The target is the addiction module toxin RelE from Yersiniaceae.

Target sequence: MYDVTVLPAAQKELRKLPMPLYVSLVDAIEELEFHGPALQDPQVRYVGNGMREVRVTTQDGLGRAFYFFMQGRRIYVVHILHKKTAKTPRQDLELAIERMKNIKRNEYERC

Starting nanobody, numbered sequentially along the chain: DVQLVESGGGLVQPGGSLRLSCAASESISRFRAMAWYRQGPGEQRELVAVIHTKFGSFYADSVKGRFTISRDNAKNMVYLLMSNLRPEDTAVYYCNRGSREPWGQGTQVTVSS

Predicted starting complex, target first:
């Protein structure tokens, strides 16, 4: 199993979702714990820079969680969004990448 | 393979209160989210409340301020405290670890004057 961390900022974003999307995304994040890299298309998409997104669909629209892998079977969920379109907005991708870089910088400094 | 058994339903007058219980066959401390759903006559099953170990409790707008979800990991129990009940709260109530099959039989709550 993998150790999944949802950043505090992502937890705030998760709490803003409509409840059906919240439950579906939490279920998908739990599947990341069991499957890790084995969780694949069509549920998962590679969005560049080592970043992936997992998607869920409900009657309230699309929920998306951006995540990346770290050494030692670790996964960080860095950004969550609710959008009606399949395309990832540039601003949301840039925010996810920024958060990923901050995490990697902190981990490097601890070593 | 976890068995969830709902109980505590019954007939109650409008404005009344009930506490629903959900007994698990094994430790629920492994489950991050536990939820209550309900299904009224001729309706689709709807999410009523969810409690998450990290993210706290969330409620449907229709029950916010009237219902309280809680969990007791030591007793392997999940509860739904329902107060100020209304006829539209009449439904079969289900406990679940997210939205996963299979569903239990549920517990009937009937609110009628």

All structures and binding effects described here are computational predictions, with no experimental measurements behind them.

## Variant 1: G98R

Swapping G98R in the binder's CDR3 was predicted to weaken binding. The glycine had only grazed the target's V23, and with arginine the complex could not be modelled reliably. There may have been little room for a side chain so near the target helix.

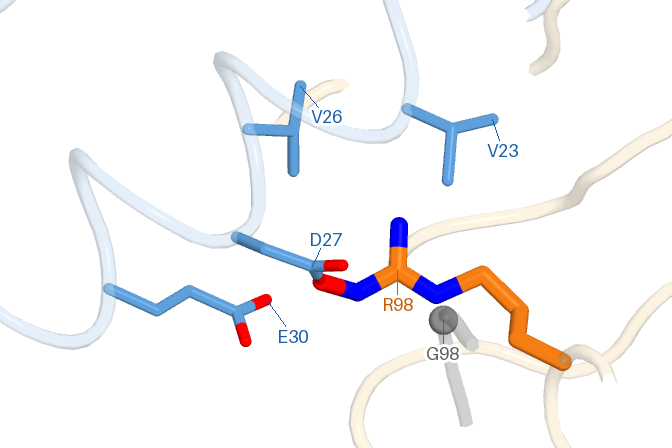
The G98R swap beside target V23, V26, D27 and E30, with the old side chain gray, the new one orange and target residues blue. Throughout, dashed lines are the polar contacts of just the one model drawn; some don't hold up in repeat predictions, and the text doesn't count them.

## Variant 2: Y59R and R100F

Together, Y59R in CDR2 and R100F in CDR3 gave a predicted loss. The original residues had sat at the fringe, Y59 by target M19 and R100 by target D27. Phenylalanine seems a poor partner for an acidic surface, but the variant's placement was too uncertain to blame either swap.

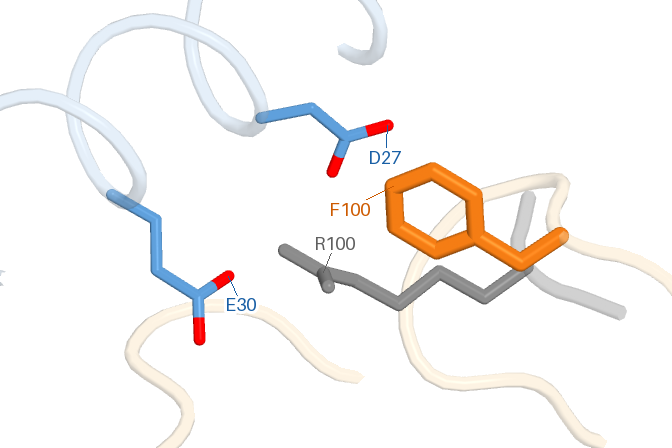
The R100F swap with target D27 and E30.

## Variant 3: H52D

With H52D in CDR2, the modelled interaction got stronger. Histidine had rested on target V26, whereas aspartate lay against target Y22 and hydrogen-bonded to it, plausibly a better use of that tyrosine's hydroxyl. The binder's R32 traded its salt bridge with target E33 for packing on V26, while binder L47 and F55 lost touch with target V23 and V6, respectively. This became the best design so far.

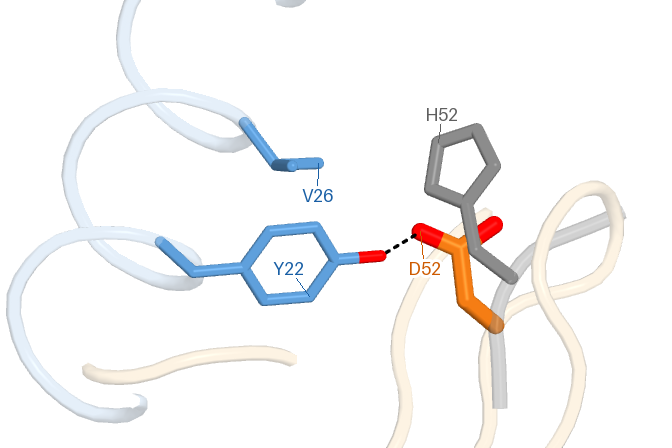
The H52D swap with target Y22 and V26.

## Variant 4: D52E and S99G

The variant combining D52E with S99G in CDR3 underperformed in silico. Binder D52 had hydrogen-bonded to target Y22, and S99 to target D27 through both backbone and side chain. Glycine removes the hydroxyl and can loosen a loop, but without a dependable model the cause stayed open.

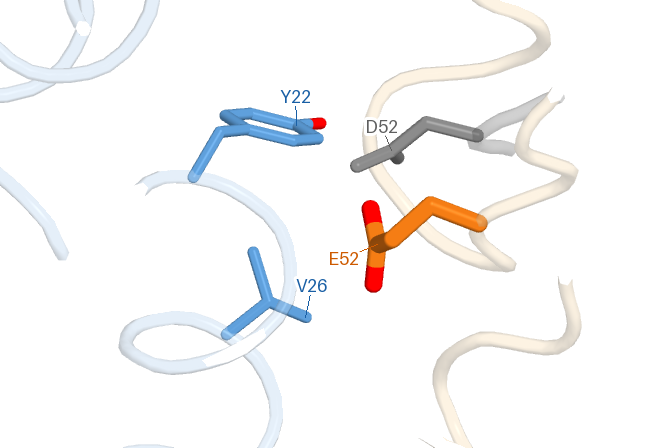
The D52E swap with target Y22 and V26.

## Variant 5: Y59F

Predicted binding was essentially unchanged by Y59F. Both rings merely brushed target M19, so the hydroxyl apparently added little. The binder kept its tyrosine.

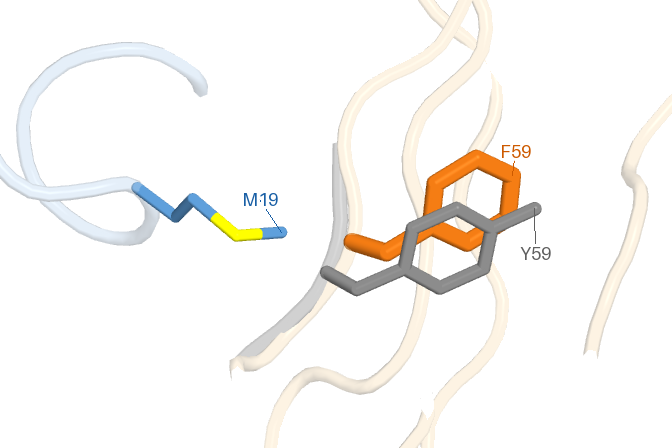
The Y59F swap with target M19.

## Variant 6: A33I and R100A

Pairing A33I in CDR1 with R100A made no real difference to predicted binding. Where alanine had hardly reached the target, isoleucine nestled against its Y22, V23 and V26. However, binder R100, which in the best design so far formed salt bridges with target D27, E30 and E31, gave way to an alanine with no lasting contact. A hydrophobic gain may have offset an electrostatic loss; neither swap was kept.

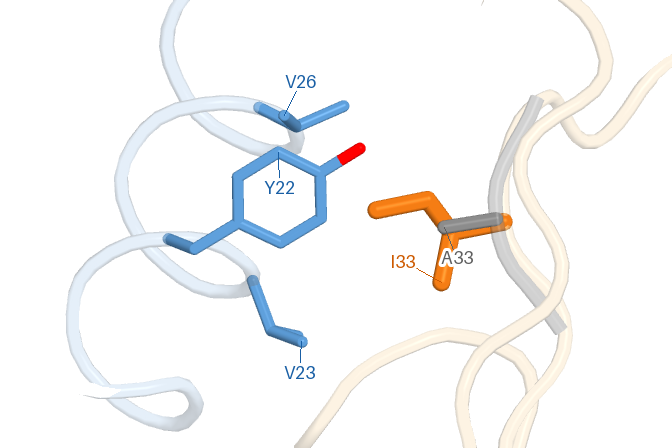
The A33I swap with target Y22, V23 and V26.

## Variant 7: R32H and S99N

Predicted binding was reduced by R32H in CDR1 together with S99N. Binder R32 had lain on target V26 and used its backbone to hydrogen-bond to target E30, while S99 held target D27. Histidine lacks arginine's reach and asparagine is bulkier than serine, but no trustworthy arrangement emerged to show which mattered.

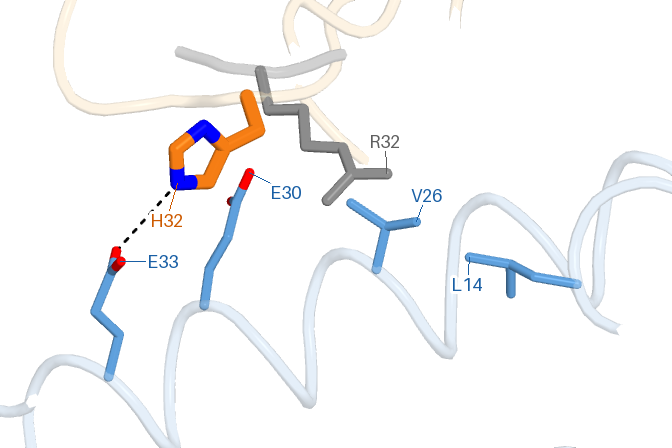
The R32H swap with target L14, V26, E30 and E33.

## Variant 8: V50Y

The modelled interaction got weaker with V50Y in CDR2. Valine had fitted against target Y22 and V23, and the tyrosine variant found no convincing binding position. The large ring probably crowded a spot suited to a compact hydrophobic group.

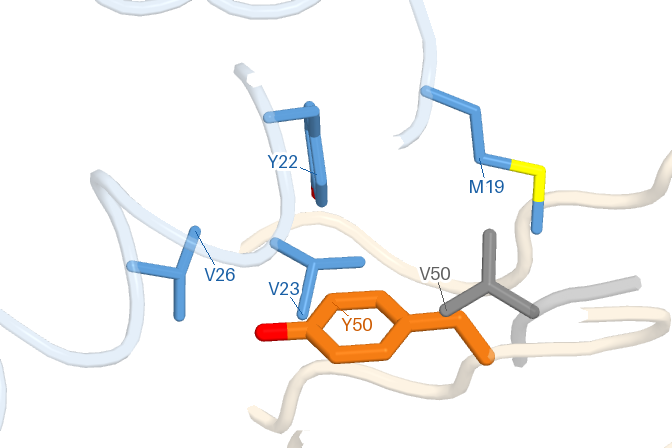
The V50Y swap with target M19, Y22, V23 and V26.

## Variant 9: F55D

F55D in CDR2 left predicted binding about level. Phenylalanine had covered target Q11, L14, R15 and Y22. Aspartate gave up L14 but hydrogen-bonded to Q11 and Y22 and formed a salt bridge with R15. This mixed patch seemed to accept polar and greasy partners about equally, and the swap was dropped.

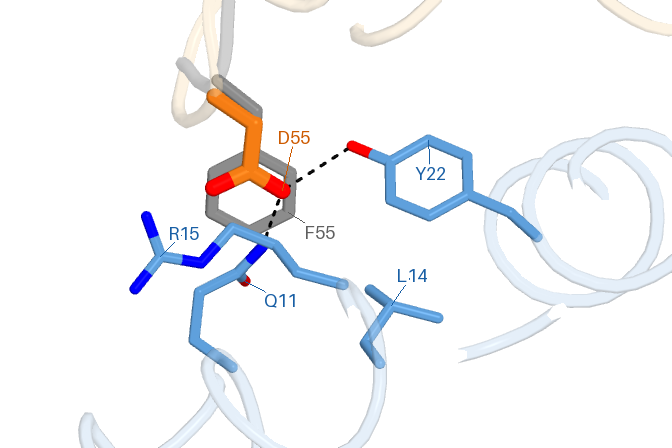
The F55D swap with target Q11, L14, R15 and Y22.

## Variant 10: A33Q and F55L

A33Q with F55L produced a large predicted gain. Alanine had scarcely touched target V26 and E30; glutamine stretched along V23 and V26 and hydrogen-bonded to D27 and the backbone of V23. Its methylenes and terminal amide suit a surface where valines adjoin an acid. Leucine retained phenylalanine's contacts with target Q11, L14 and Y22 but let go of R15, and the binder's framework L47 regained target V23. Both swaps entered the best design so far, their separate shares unresolved.

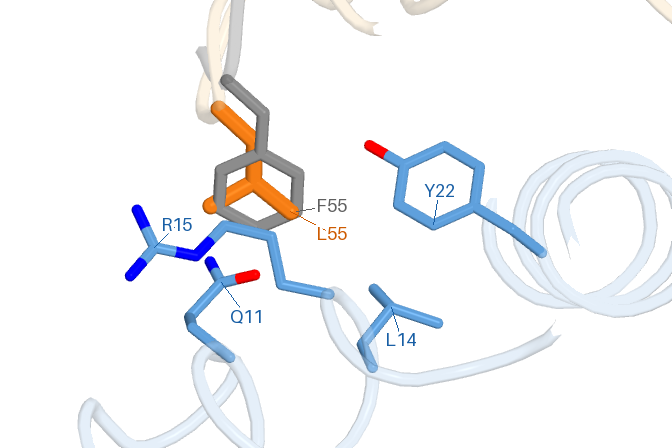
The F55L swap with target Q11, L14, R15 and Y22.

## Variant 11: K54L

K54L in CDR2 brought neither a predicted gain nor a loss. Lysine had skimmed target Q11, and leucine settled on target V6, but binder L55 slipped off target L14. Binder R32 exchanged a hydrogen bond to Q11 for contacts with target V4, I29 and E33. These trades apparently balanced, and K54 stayed.

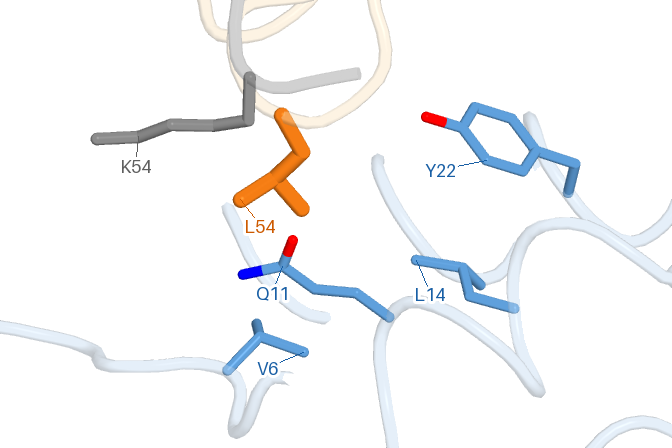
The K54L swap with target V6, Q11, L14 and Y22.

## Variant 12: D52T and F58E

With D52T and F58E, both in CDR2, the modelled interaction held steady. Threonine preserved the hydrogen bond to target Y22 and added packing on V26. Glutamate lay on target R15 and Y22, as phenylalanine had, and made a salt bridge with R15. Binder R32 shifted as in the previous variant, while L55 lost target L14 and Y22. The new charge pair brought no net benefit, perhaps because charged groups are costly to strip of water. Neither swap was adopted.

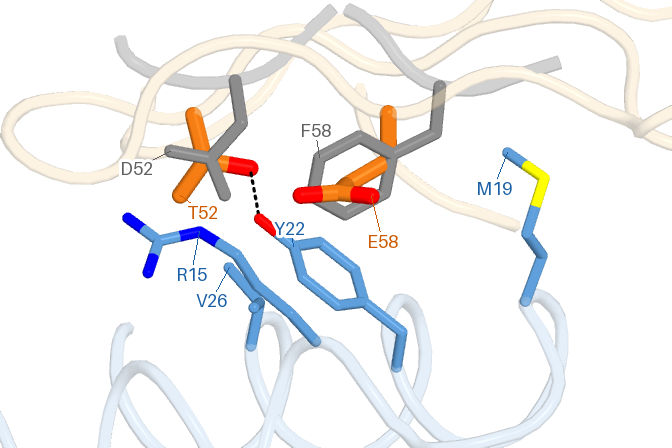
The F58E and D52T swaps with target R15, M19, Y22 and V26.

## Variant 13: L55V

Shortening the side chain with L55V did not appreciably alter predicted binding. Valine touched target Q11 and R15, where leucine had reached Q11, L14 and Y22, and binder R100 lost its hydrogen bond to the backbone of target D27. Position 55 again looked tolerant, and leucine remained.

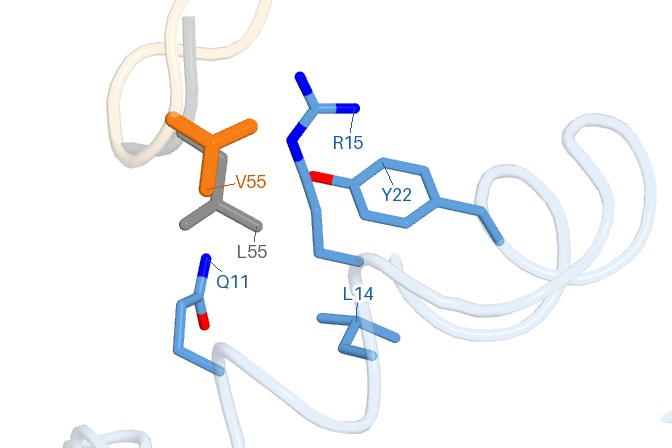
The L55V swap with target Q11, L14, R15 and Y22.

## Variant 14: G98S and R100K

The CDR3 swaps G98S and R100K were together predicted to weaken binding. Serine, like glycine, stayed marginal to target V23 and D27. Lysine kept the positive charge but sustained none of arginine's salt bridges to target D27, E30 and E31, and binder S99 lost its hydrogen bonds to D27. Binder V50 picked up target Y22, evidently not enough. Either swap could have unsettled the loop.

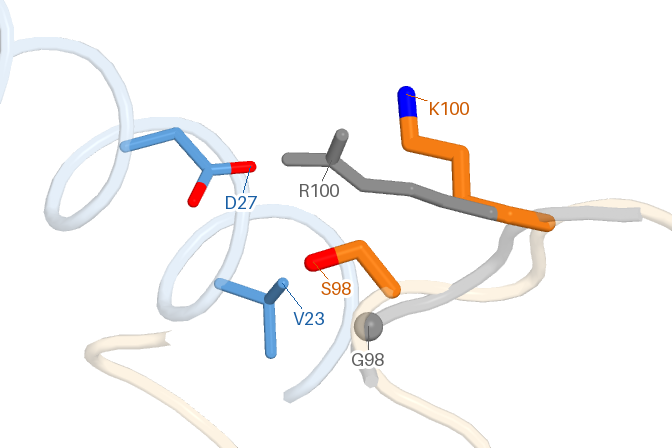
The R100K and G98S swaps with target V23 and D27, with the old binder laid onto the new pose.

## Variant 15: F31Y and G98N

A predicted loss followed F31Y in CDR1 combined with G98N. Either ring at position 31 made only glancing contact with target E30. Asparagine, unlike glycine, pressed on target V23 and D27 and hydrogen-bonded to D27. Yet binder Q33 and the backbone of S99 lost their own bonds to that aspartate, and R32 lost its bond to target Q11. The asparagine may have displaced better partners.

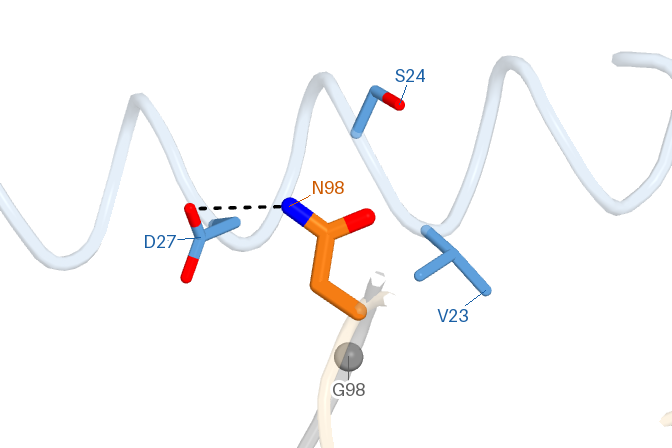
The G98N swap with target V23, S24 and D27.

## Variant 16: D52E and L55F

D52E with L55F performed about as well in silico as the best design so far. Glutamate rested on target Y22 and V26 but lacked aspartate's hydrogen bond. Phenylalanine kept leucine's contacts and added target V6 and a backbone hydrogen bond to R15. Binder R32 left target Q11 for I29 and E33, and L47 reached target P20. Neither swap was retained, though the tie hinted that Q33 had mattered more than L55 in the earlier predicted gain.

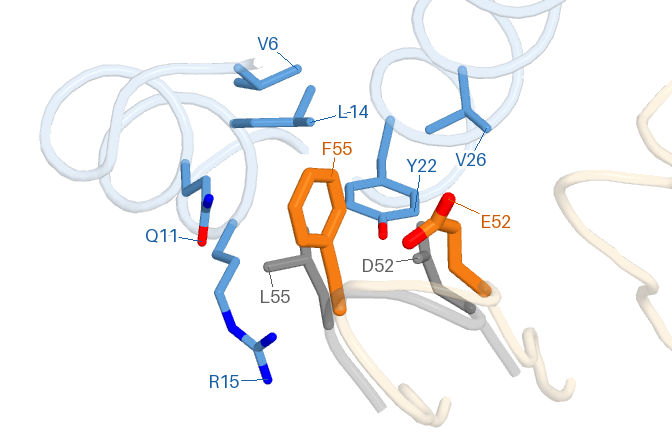
The L55F and D52E swaps with target V6, Q11, L14, R15, Y22 and V26.

## Variant 17: D52T and F58R

Predicted binding was improved by D52T together with F58R. Threonine kept the hydrogen bond to target Y22 while its packing moved to V26. Arginine retained phenylalanine's contacts with target R15 and Y22, added M19, and hydrogen-bonded to the backbone of R15 and L17. Binder R32 again left target Q11 for V4, I29 and E33, and L55 lost target L14.

Variant 12 differed only in having glutamate at 58, so arginine was the deciding difference between them. It probably succeeded by donating hydrogen bonds to exposed carbonyls where the target helix ends, which neither phenylalanine nor glutamate can do. Both swaps were carried forward.

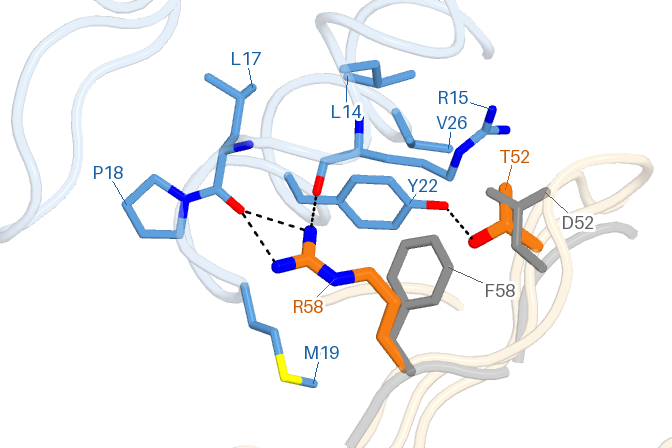
The F58R and D52T swaps with target L14, R15, L17, P18, M19, Y22 and V26.

## What the predictions favor

The best design overall carried A33Q, H52T, F55L and F58R relative to the start. It was predicted to bind far more strongly, with a confidently modelled interface.

Final sequence: DVQLVESGGGLVQPGGSLRLSCAASESISRFRQMAWYRQGPGEQRELVAVITTKLGSRYADSVKGRFTISRDNAKNMVYLLMSNLRPEDTAVYYCNRGSREPWGQGTQVTVSS

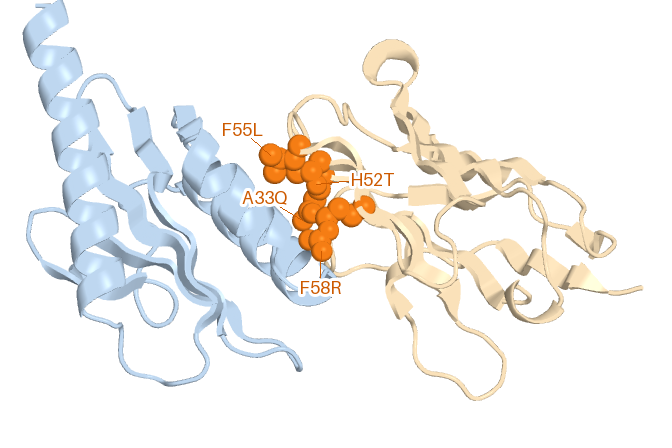
The final complex, with the target pale blue, the binder pale orange and side chains that differ from the start as orange spheres.

On the target's hydrophobic stretch of M19, Y22, V23 and V26, the predictions favor aliphatic binder residues at 47 and 50, and a short hydrogen-bonding side chain at 52, threonine or aspartate, for Y22. Glutamine at 33 links this stretch to target D27, and arginine at 58 engages the backbone of target R15 and L17.

Along the target's acidic face, they favor keeping the binder's R32 for E33, R97 for E30, S99 for D27, and R100 for D27, E30 and E31. Binder positions 54, 55 and 59 appear more forgiving.

The models argue against a bulky ring at 50 and against disturbing the CDR3 tip. Every variant replacing G98 or S99 was predicted to bind more weakly, although most carried another swap as well. An added contact was no guarantee of a predicted gain, especially when neighboring residues lost theirs.